# Fitting a nanobody to a LuxR-type helical surface

A surface of exposed leucines bordered by charged side chains poses a double problem: a binder has to cover the hydrocarbon while leaving the charges with water or a polar partner. The site on this HTH luxR-type domain-containing protein from Nitrospira sp. was such a surface.

Target sequence: MGSRITGRERVFRLGPQPTLTLRERLILDGLWSGKSTNQIAEQLGLSLNSIKAVRHRLLRKYQASNAAQLVRAALAHGDLTVV

Starting nanobody: QVQLVESGGGLVQAGGSLRLSCAVSGRNIRRYVMGWFRQAPGKEREFVAGINWVFGSTYVADSAKGRFTISRDNAKNSVYLQMDSLKPEDTALYYCAAISPNGDSLFYDSSGYNYWGQGTQVTVSS

Folding the sequences together gives this model.
Amino acid sequence: MGSRITGRERVFRLGPQPTLTLRERLILDGLWSGKSTNQIAEQLGLSLNSIKAVRHRLLRKYQASNAAQLVRAALAHGDLTVV
Amino acid sequence: QVQLVESGGGLVQAGGSLRLSCAVSGRNIRRYVMGWFRQAPGKEREFVAGINWVFGSTYVADSAKGRFTISRDNAKNSVYLQMDSLKPEDTALYYCAAISPNGDSLFYDSSGYNYWGQGTQVTVSS
Repeated sequence: MGSRITGRERVFRLGPQPTLTLRERLILDGLWSGKSTNQIAEQLGLSLNSIKAVRHRLLRKYQASNAAQLVRAALAHGDLTVV
Repeated sequence: QVQLVESGGGLVQAGGSLRLSCAVSGRNIRRYVMGWFRQAPGKEREFVAGINWVFGSTYVADSAKGRFTISRDNAKNSVYLQMDSLKPEDTALYYCAAISPNGDSLFYDSSGYNYWGQGTQVTVSS
């Protein structure tokens, strides 16, 4: 529950969370889980073109240029959690 | 195509715990995100927690963080909501719901969910 004062140094966040659609959320989760684009498409029943389009939107929402930057930004926003 | 059956609701004293279950059956259930919603009298249905079946990621509403835990059992095709430290304001009809990734719906927006259970009542007495 940490208060803002005591909890500030325990949480590293870089600003407000972007609003994510379901598909954006799922694809972000798949990338975090180490899945390839092909694996994500197969497991979700979506086309590769759909995955690529959503990934492009995710990159823009997080101001990232690649999957690694995307994951780092999502962790900083608190949209992913280190287990 | 997807059927959901909730169980585990009941009457409990404040500070107590309940575990809700949602048995899921149907085709391609693994591609769905499962969610728990609740509706108290006179209020709108609100998102409580969700789990992405495929990747196991969880999402928990701020009102439930630290108290409620969502989990899944792939062998039993079931989703669970463990509710601890219950408060009278948690009193509501709790619904299990499923949404497929076929559009741009928000995972916490009840209007986008395709399948719903009948609900299970949770009543927390003070």

All structures and binding effects were computed with a model, not measured. Numbering is sequential along each chain, with no antibody scheme.

Initially, the binder's CDR2 lay against target Leu26, Asp29 and Leu44, while CDR3 met Leu22, Arg23 and Arg57. Each mutant was made from the incumbent, the best design up to that point.

## CDR2 and CDR3 around the leucine patch

The first mutant, p.Asn52Ile with p.Gly103Ser, ranked about level with the starting design, which was kept. Ile52 still touched target Leu26 and also reached Asp29, but Ser103 lost the glycine's backbone hydrogen bond to target Arg23. Gains and losses may have cancelled.

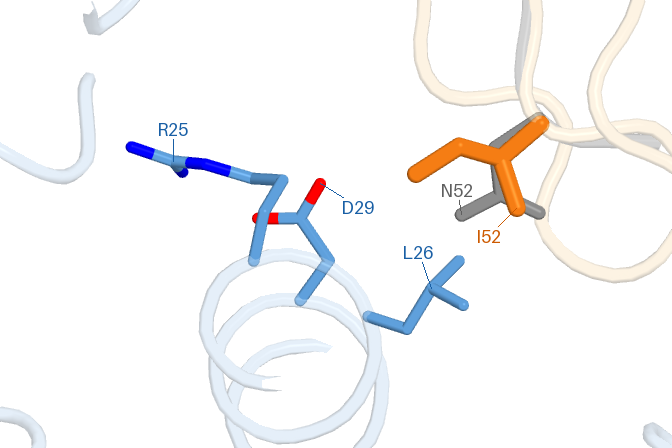
The p.Asn52Ile replacement, old side chain in gray and new in orange, with target Arg25, Leu26 and Asp29 in blue. These views use one predicted model apiece and draw its polar contacts as dashes; the text goes by what most predictions agree on, which may be fewer bonds.

Together, p.Phe55Trp, p.Pro101Tyr, p.Asn102Asp and p.Gly103Trp ranked higher and gave a new incumbent, in a shifted pose. Trp55 retained the phenylalanine's packing and added a hydrogen bond to target Gln43. Where proline had touched only target Leu26, Tyr101 also covered Leu22, Leu44 and Leu46, and hydrogen-bonded to the Leu44 backbone. Target Arg23 now bonded to the binder backbone at 101 and 102, while Trp103 only grazed it. Better leucine coverage probably helped, though no replacement was isolated.

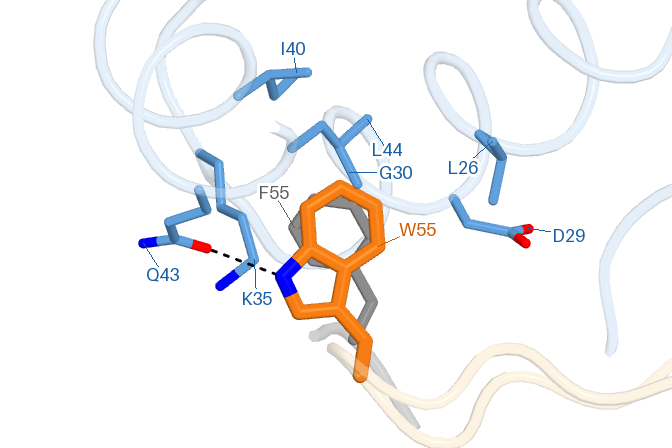
The p.Phe55Trp replacement among target Lys35, Ile40, Gln43 and Leu44.

Combining p.Trp55Arg and p.Tyr101Phe was predicted to destabilize the complex greatly, and no reliable pose emerged. Arginine would bring positive charge near target Lys35, and phenylalanine lacks the hydroxyl that had bonded to the target's Leu44 backbone. Either could have mattered.

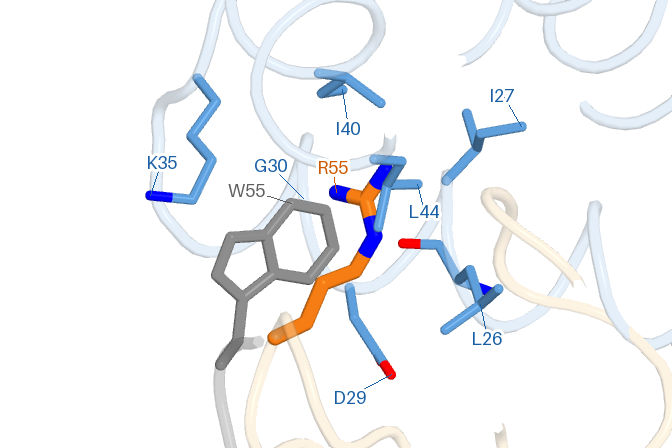
The p.Trp55Arg replacement laid onto the earlier pose, near target Asp29, Lys35 and Ile40.

The mutant carrying p.Val54Pro and p.Tyr59Asn ranked far lower and could not be placed with confidence. Val54 had rested on target Leu44, while Tyr59 had lain against Arg25 and hydrogen-bonded to Asp29. Proline may have distorted CDR2, and asparagine has less reach than tyrosine.

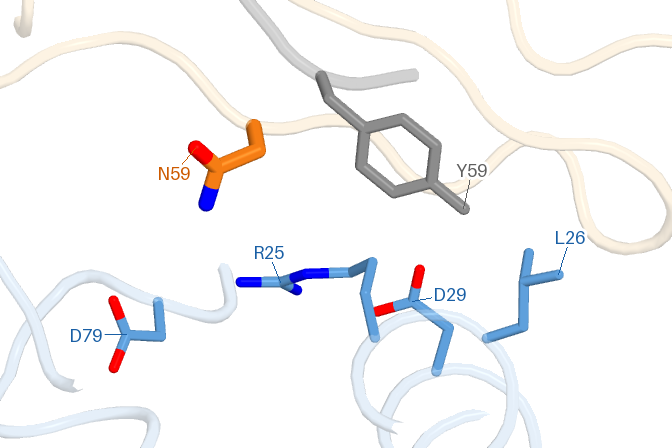
The p.Tyr59Asn replacement beside target Arg25 and Asp29.

## CDR3 along target Thr19 to Arg25

With p.Tyr59Lys, p.Asp102Glu, p.Leu106Phe and p.Tyr108Phe, the ranking was essentially unchanged, and the incumbent stayed. Lys59 lost the tyrosine's contacts, while Glu102 preserved the backbone bond to target Arg23. Phe106 extended the leucine's contact with target Thr21 to Thr19 and Leu20, and Phe108 also reached Thr19. The added packing may have offset the loss at 59.

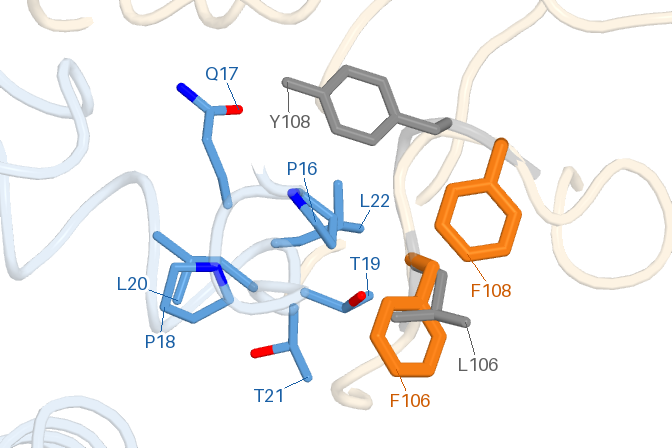
The p.Leu106Phe and p.Tyr108Phe replacements along target Thr19, Leu20 and Thr21.

Pairing p.Phe107Tyr with p.Tyr108Ser ranked far lower, leaving no trustworthy pose. Phe107 had packed against target Leu22 and Arg25, where an added hydroxyl might be hard to accommodate. Tyr108 had made no steady target contact, but could have supported the loop's shape.

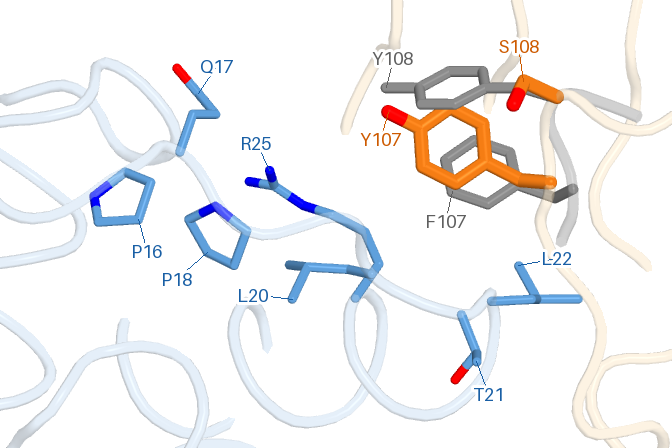
The p.Phe107Tyr and p.Tyr108Ser replacements near target Leu22 and Arg25.

At the same positions, p.Phe107Met and p.Tyr108Pro were predicted to be strongly destabilizing. The pose was too uncertain to show why. A flexible methionine replaced the ring against target Leu22 and Arg25, and proline may have bent CDR3 unfavorably.

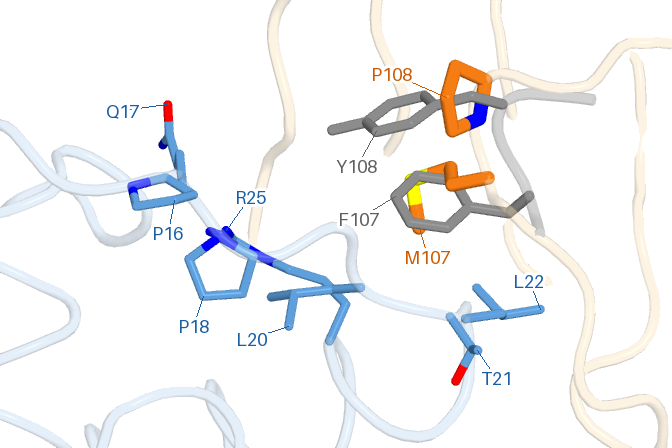
The p.Phe107Met and p.Tyr108Pro replacements near target Thr21, Leu22 and Arg25.

## The central leucines and their polar rim

The p.Val33Leu and p.Asp104Tyr mutant ranked far below the incumbent and lacked a dependable pose. Asp104 had formed a salt bridge with target Arg57 and hydrogen bonds to Thr21 and the backbone of Leu22 and Arg23, a network that a bulky neutral ring seemed unlikely to reproduce. Leu33 may also have crowded target Leu22 and Leu26, where valine had fitted.

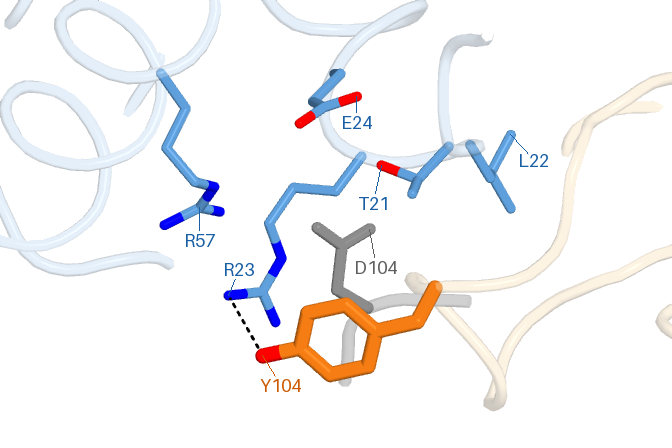
The p.Asp104Tyr replacement with target Thr21, Arg23 and Arg57.

A large destabilization was predicted for p.Tyr59Phe with p.Tyr101His, whose placement remained unresolved. Phe59 could not supply the hydroxyl bond to target Asp29, and the smaller, more polar His101 probably covered the target's leucines less well. Since Tyr59 had been lost once without a net penalty, suspicion leaned toward position 101.

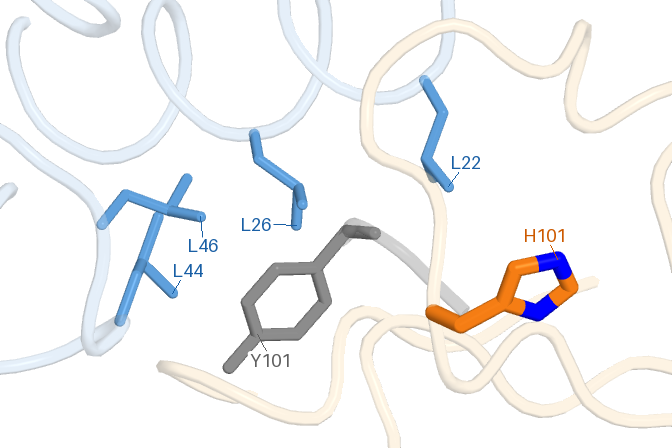
The p.Tyr101His replacement laid onto the earlier pose, among target Leu22, Leu26, Leu44 and Leu46.

## The target loop around Thr21

Introducing p.Leu106Phe and p.Tyr108Arg was predicted to stabilize the complex, and both were carried forward. Phe106 again spread across target Thr19, Leu20 and Thr21, where leucine had met only Thr21. Arg108, like the tyrosine before it, had no persistent target partner. The broader ring was the likelier contributor, and the gain came although binder Asp104 now sat near the like charge of target Glu24.

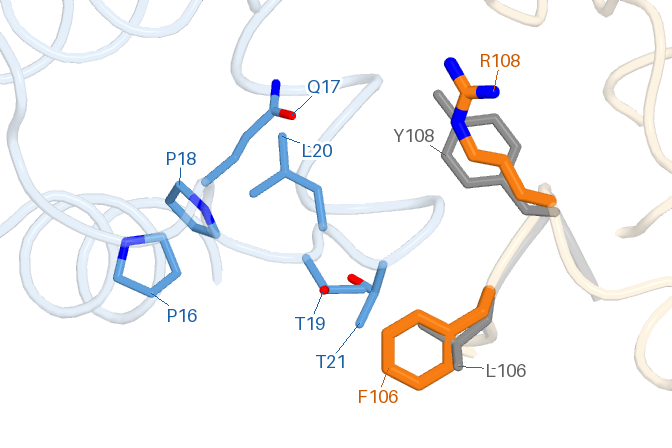
The p.Leu106Phe and p.Tyr108Arg replacements beside target Pro16 through Thr21.

A mutant combining p.Val54Ile, p.Ile99Leu, p.Asp104Ser and p.Phe106Tyr ranked far lower, with no convincing pose. Three replacements were fairly conservative, at residues that had touched target Gln43 and Leu44, Leu22, and the Thr21 loop. Ser104 removed the charge that paired with target Arg57, a plausible but unproven cause.

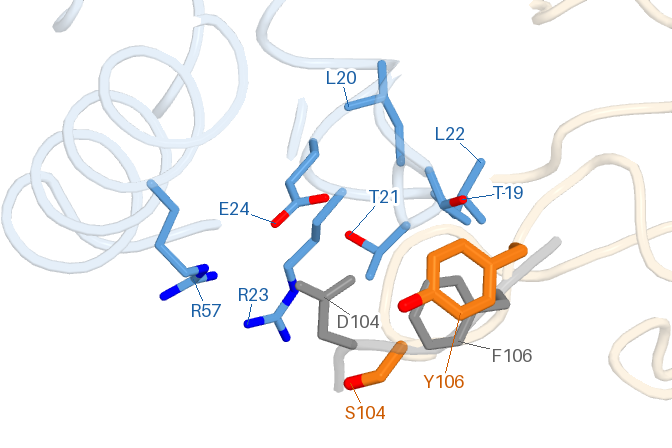
The p.Phe106Tyr and p.Asp104Ser replacements with target Thr19, Thr21, Arg23 and Arg57.

## The helical faces bearing Leu26 and Leu44

The set of p.Arg31Gln, p.Asn52Tyr, p.Ser57Arg and p.Phe107Val was predicted to destabilize the complex severely, and its contacts could not be assigned. Larger residues at 52 and 57 may have crowded target Leu26 and Asp29. The shorter Gln31 risked the hydrogen bonds to the target backbone at Leu44 and Gly45, and Val107 offered target Leu22 less surface.

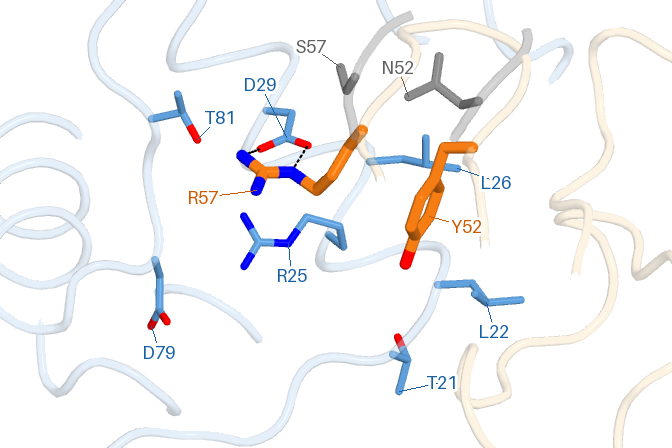
The p.Asn52Tyr and p.Ser57Arg replacements facing target Arg25, Leu26 and Asp29.

With p.Asn52Leu and p.Trp103Tyr, the design ranked lower. Position 52 still met target Leu26 and position 103 still brushed Arg23, so direct contacts explained little. Elsewhere, binder Arg31, Val33 and Val54 lost contact with target Gly45, Leu26 and Gln43, respectively, suggesting a small change in seating.

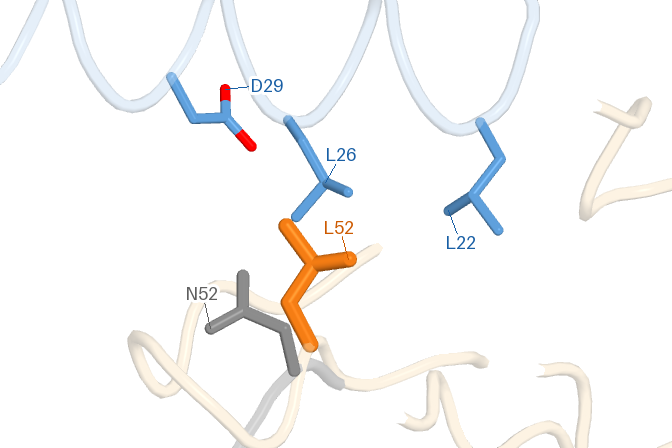
The p.Asn52Leu replacement near target Leu22, Leu26 and Asp29.

The pair p.Arg31Asn and p.Tyr59Glu ranked far lower and yielded no reliable structure of the complex. Asparagine was probably too short to keep the arginine's bonds to the target backbone, and glutamate would put a negative charge near target Asp29, the tyrosine's former partner.

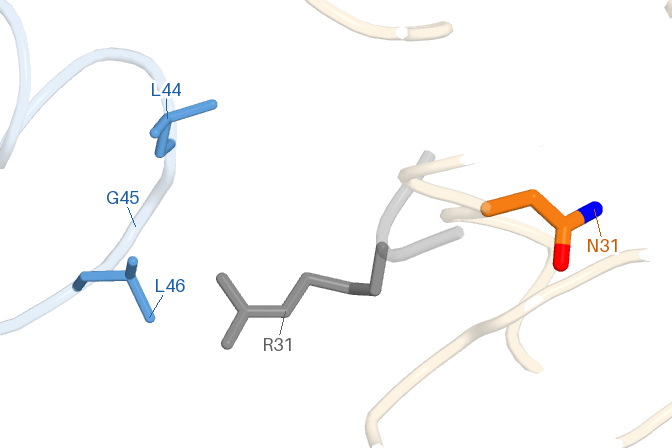
The p.Arg31Asn replacement laid onto the earlier pose, beside target Leu44, Gly45 and Leu46.

Combining p.Asn52Val with p.Phe107Leu ranked higher, and this mutant became the incumbent. Val52 offered target Leu26 a nonpolar partner in place of an amide, while Leu107 kept target Leu22 and gave up Arg25. Binder Trp55 gained packing against target Leu26 and Gln43, although binder Val33 and Val54 lost contacts. Compact hydrophobic residues may have let the tryptophan settle better, but their separate effects were unknown.

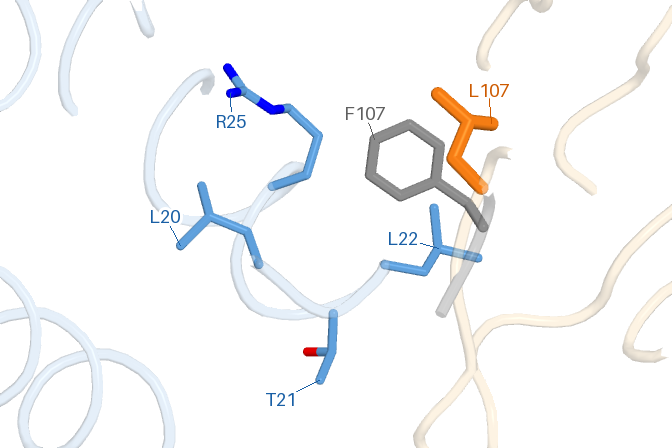
The p.Phe107Leu replacement beside target Leu22 and Arg25.

The mutant bearing p.Trp55Phe and p.Asp102Arg was predicted to destabilize the complex and was set aside. Phe55 lost the hydrogen bond to target Gln43 and the packing against Leu26, Gly30 and Ile40. Arg102 kept the backbone bond to target Arg23, so the contacts pointed to the smaller ring, though charge repulsion could have contributed.

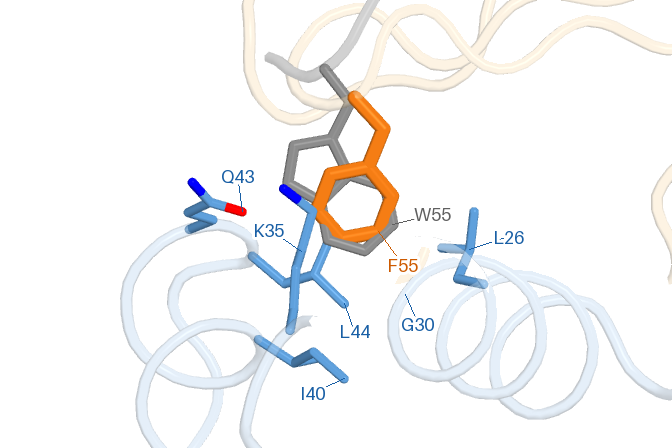
The p.Trp55Phe replacement among target Leu26, Lys35, Ile40, Gln43 and Leu44.

## The whole interface

The best design ranked far higher than the start and had a confidently predicted interface. It carried p.Asn52Val, p.Phe55Trp, p.Pro101Tyr, p.Asn102Asp, p.Gly103Trp, p.Leu106Phe, p.Phe107Leu and p.Tyr108Arg.

Final sequence: QVQLVESGGGLVQAGGSLRLSCAVSGRNIRRYVMGWFRQAPGKEREFVAGIVWVWGSTYVADSAKGRFTISRDNAKNSVYLQMDSLKPEDTALYYCAAISYDWDSFLRDSSGYNYWGQGTQVTVSS

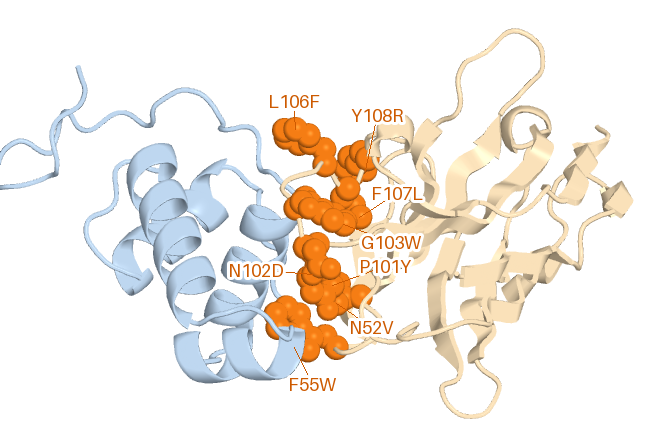
The whole final complex, with the target pale blue, the binder pale orange and side chains that differ from the start as orange spheres.

The predictions favored a binder that covered the target's leucines with aromatics able to hydrogen-bond: Trp55 toward target Gln43, and Tyr101 toward the Leu44 backbone. Around these, they favored a small hydrophobic residue at 52, phenylalanine at 106 along the Thr21 loop, and leucine at 107 against Leu22. At the polar rim, binder Asp104 paired with target Arg57, Tyr59 with Asp29, Arg31 with the Gly45 backbone, and the CDR3 backbone with Arg23, though Tyr59 was once replaced without net cost.

Mutants that gave up Trp55, Tyr101, Asp104 or Arg31, introduced proline into the loops, or put an acid near target Asp29 all ranked lower. These are the changes the predictions argued against, with the caution that every one was tested alongside other replacements.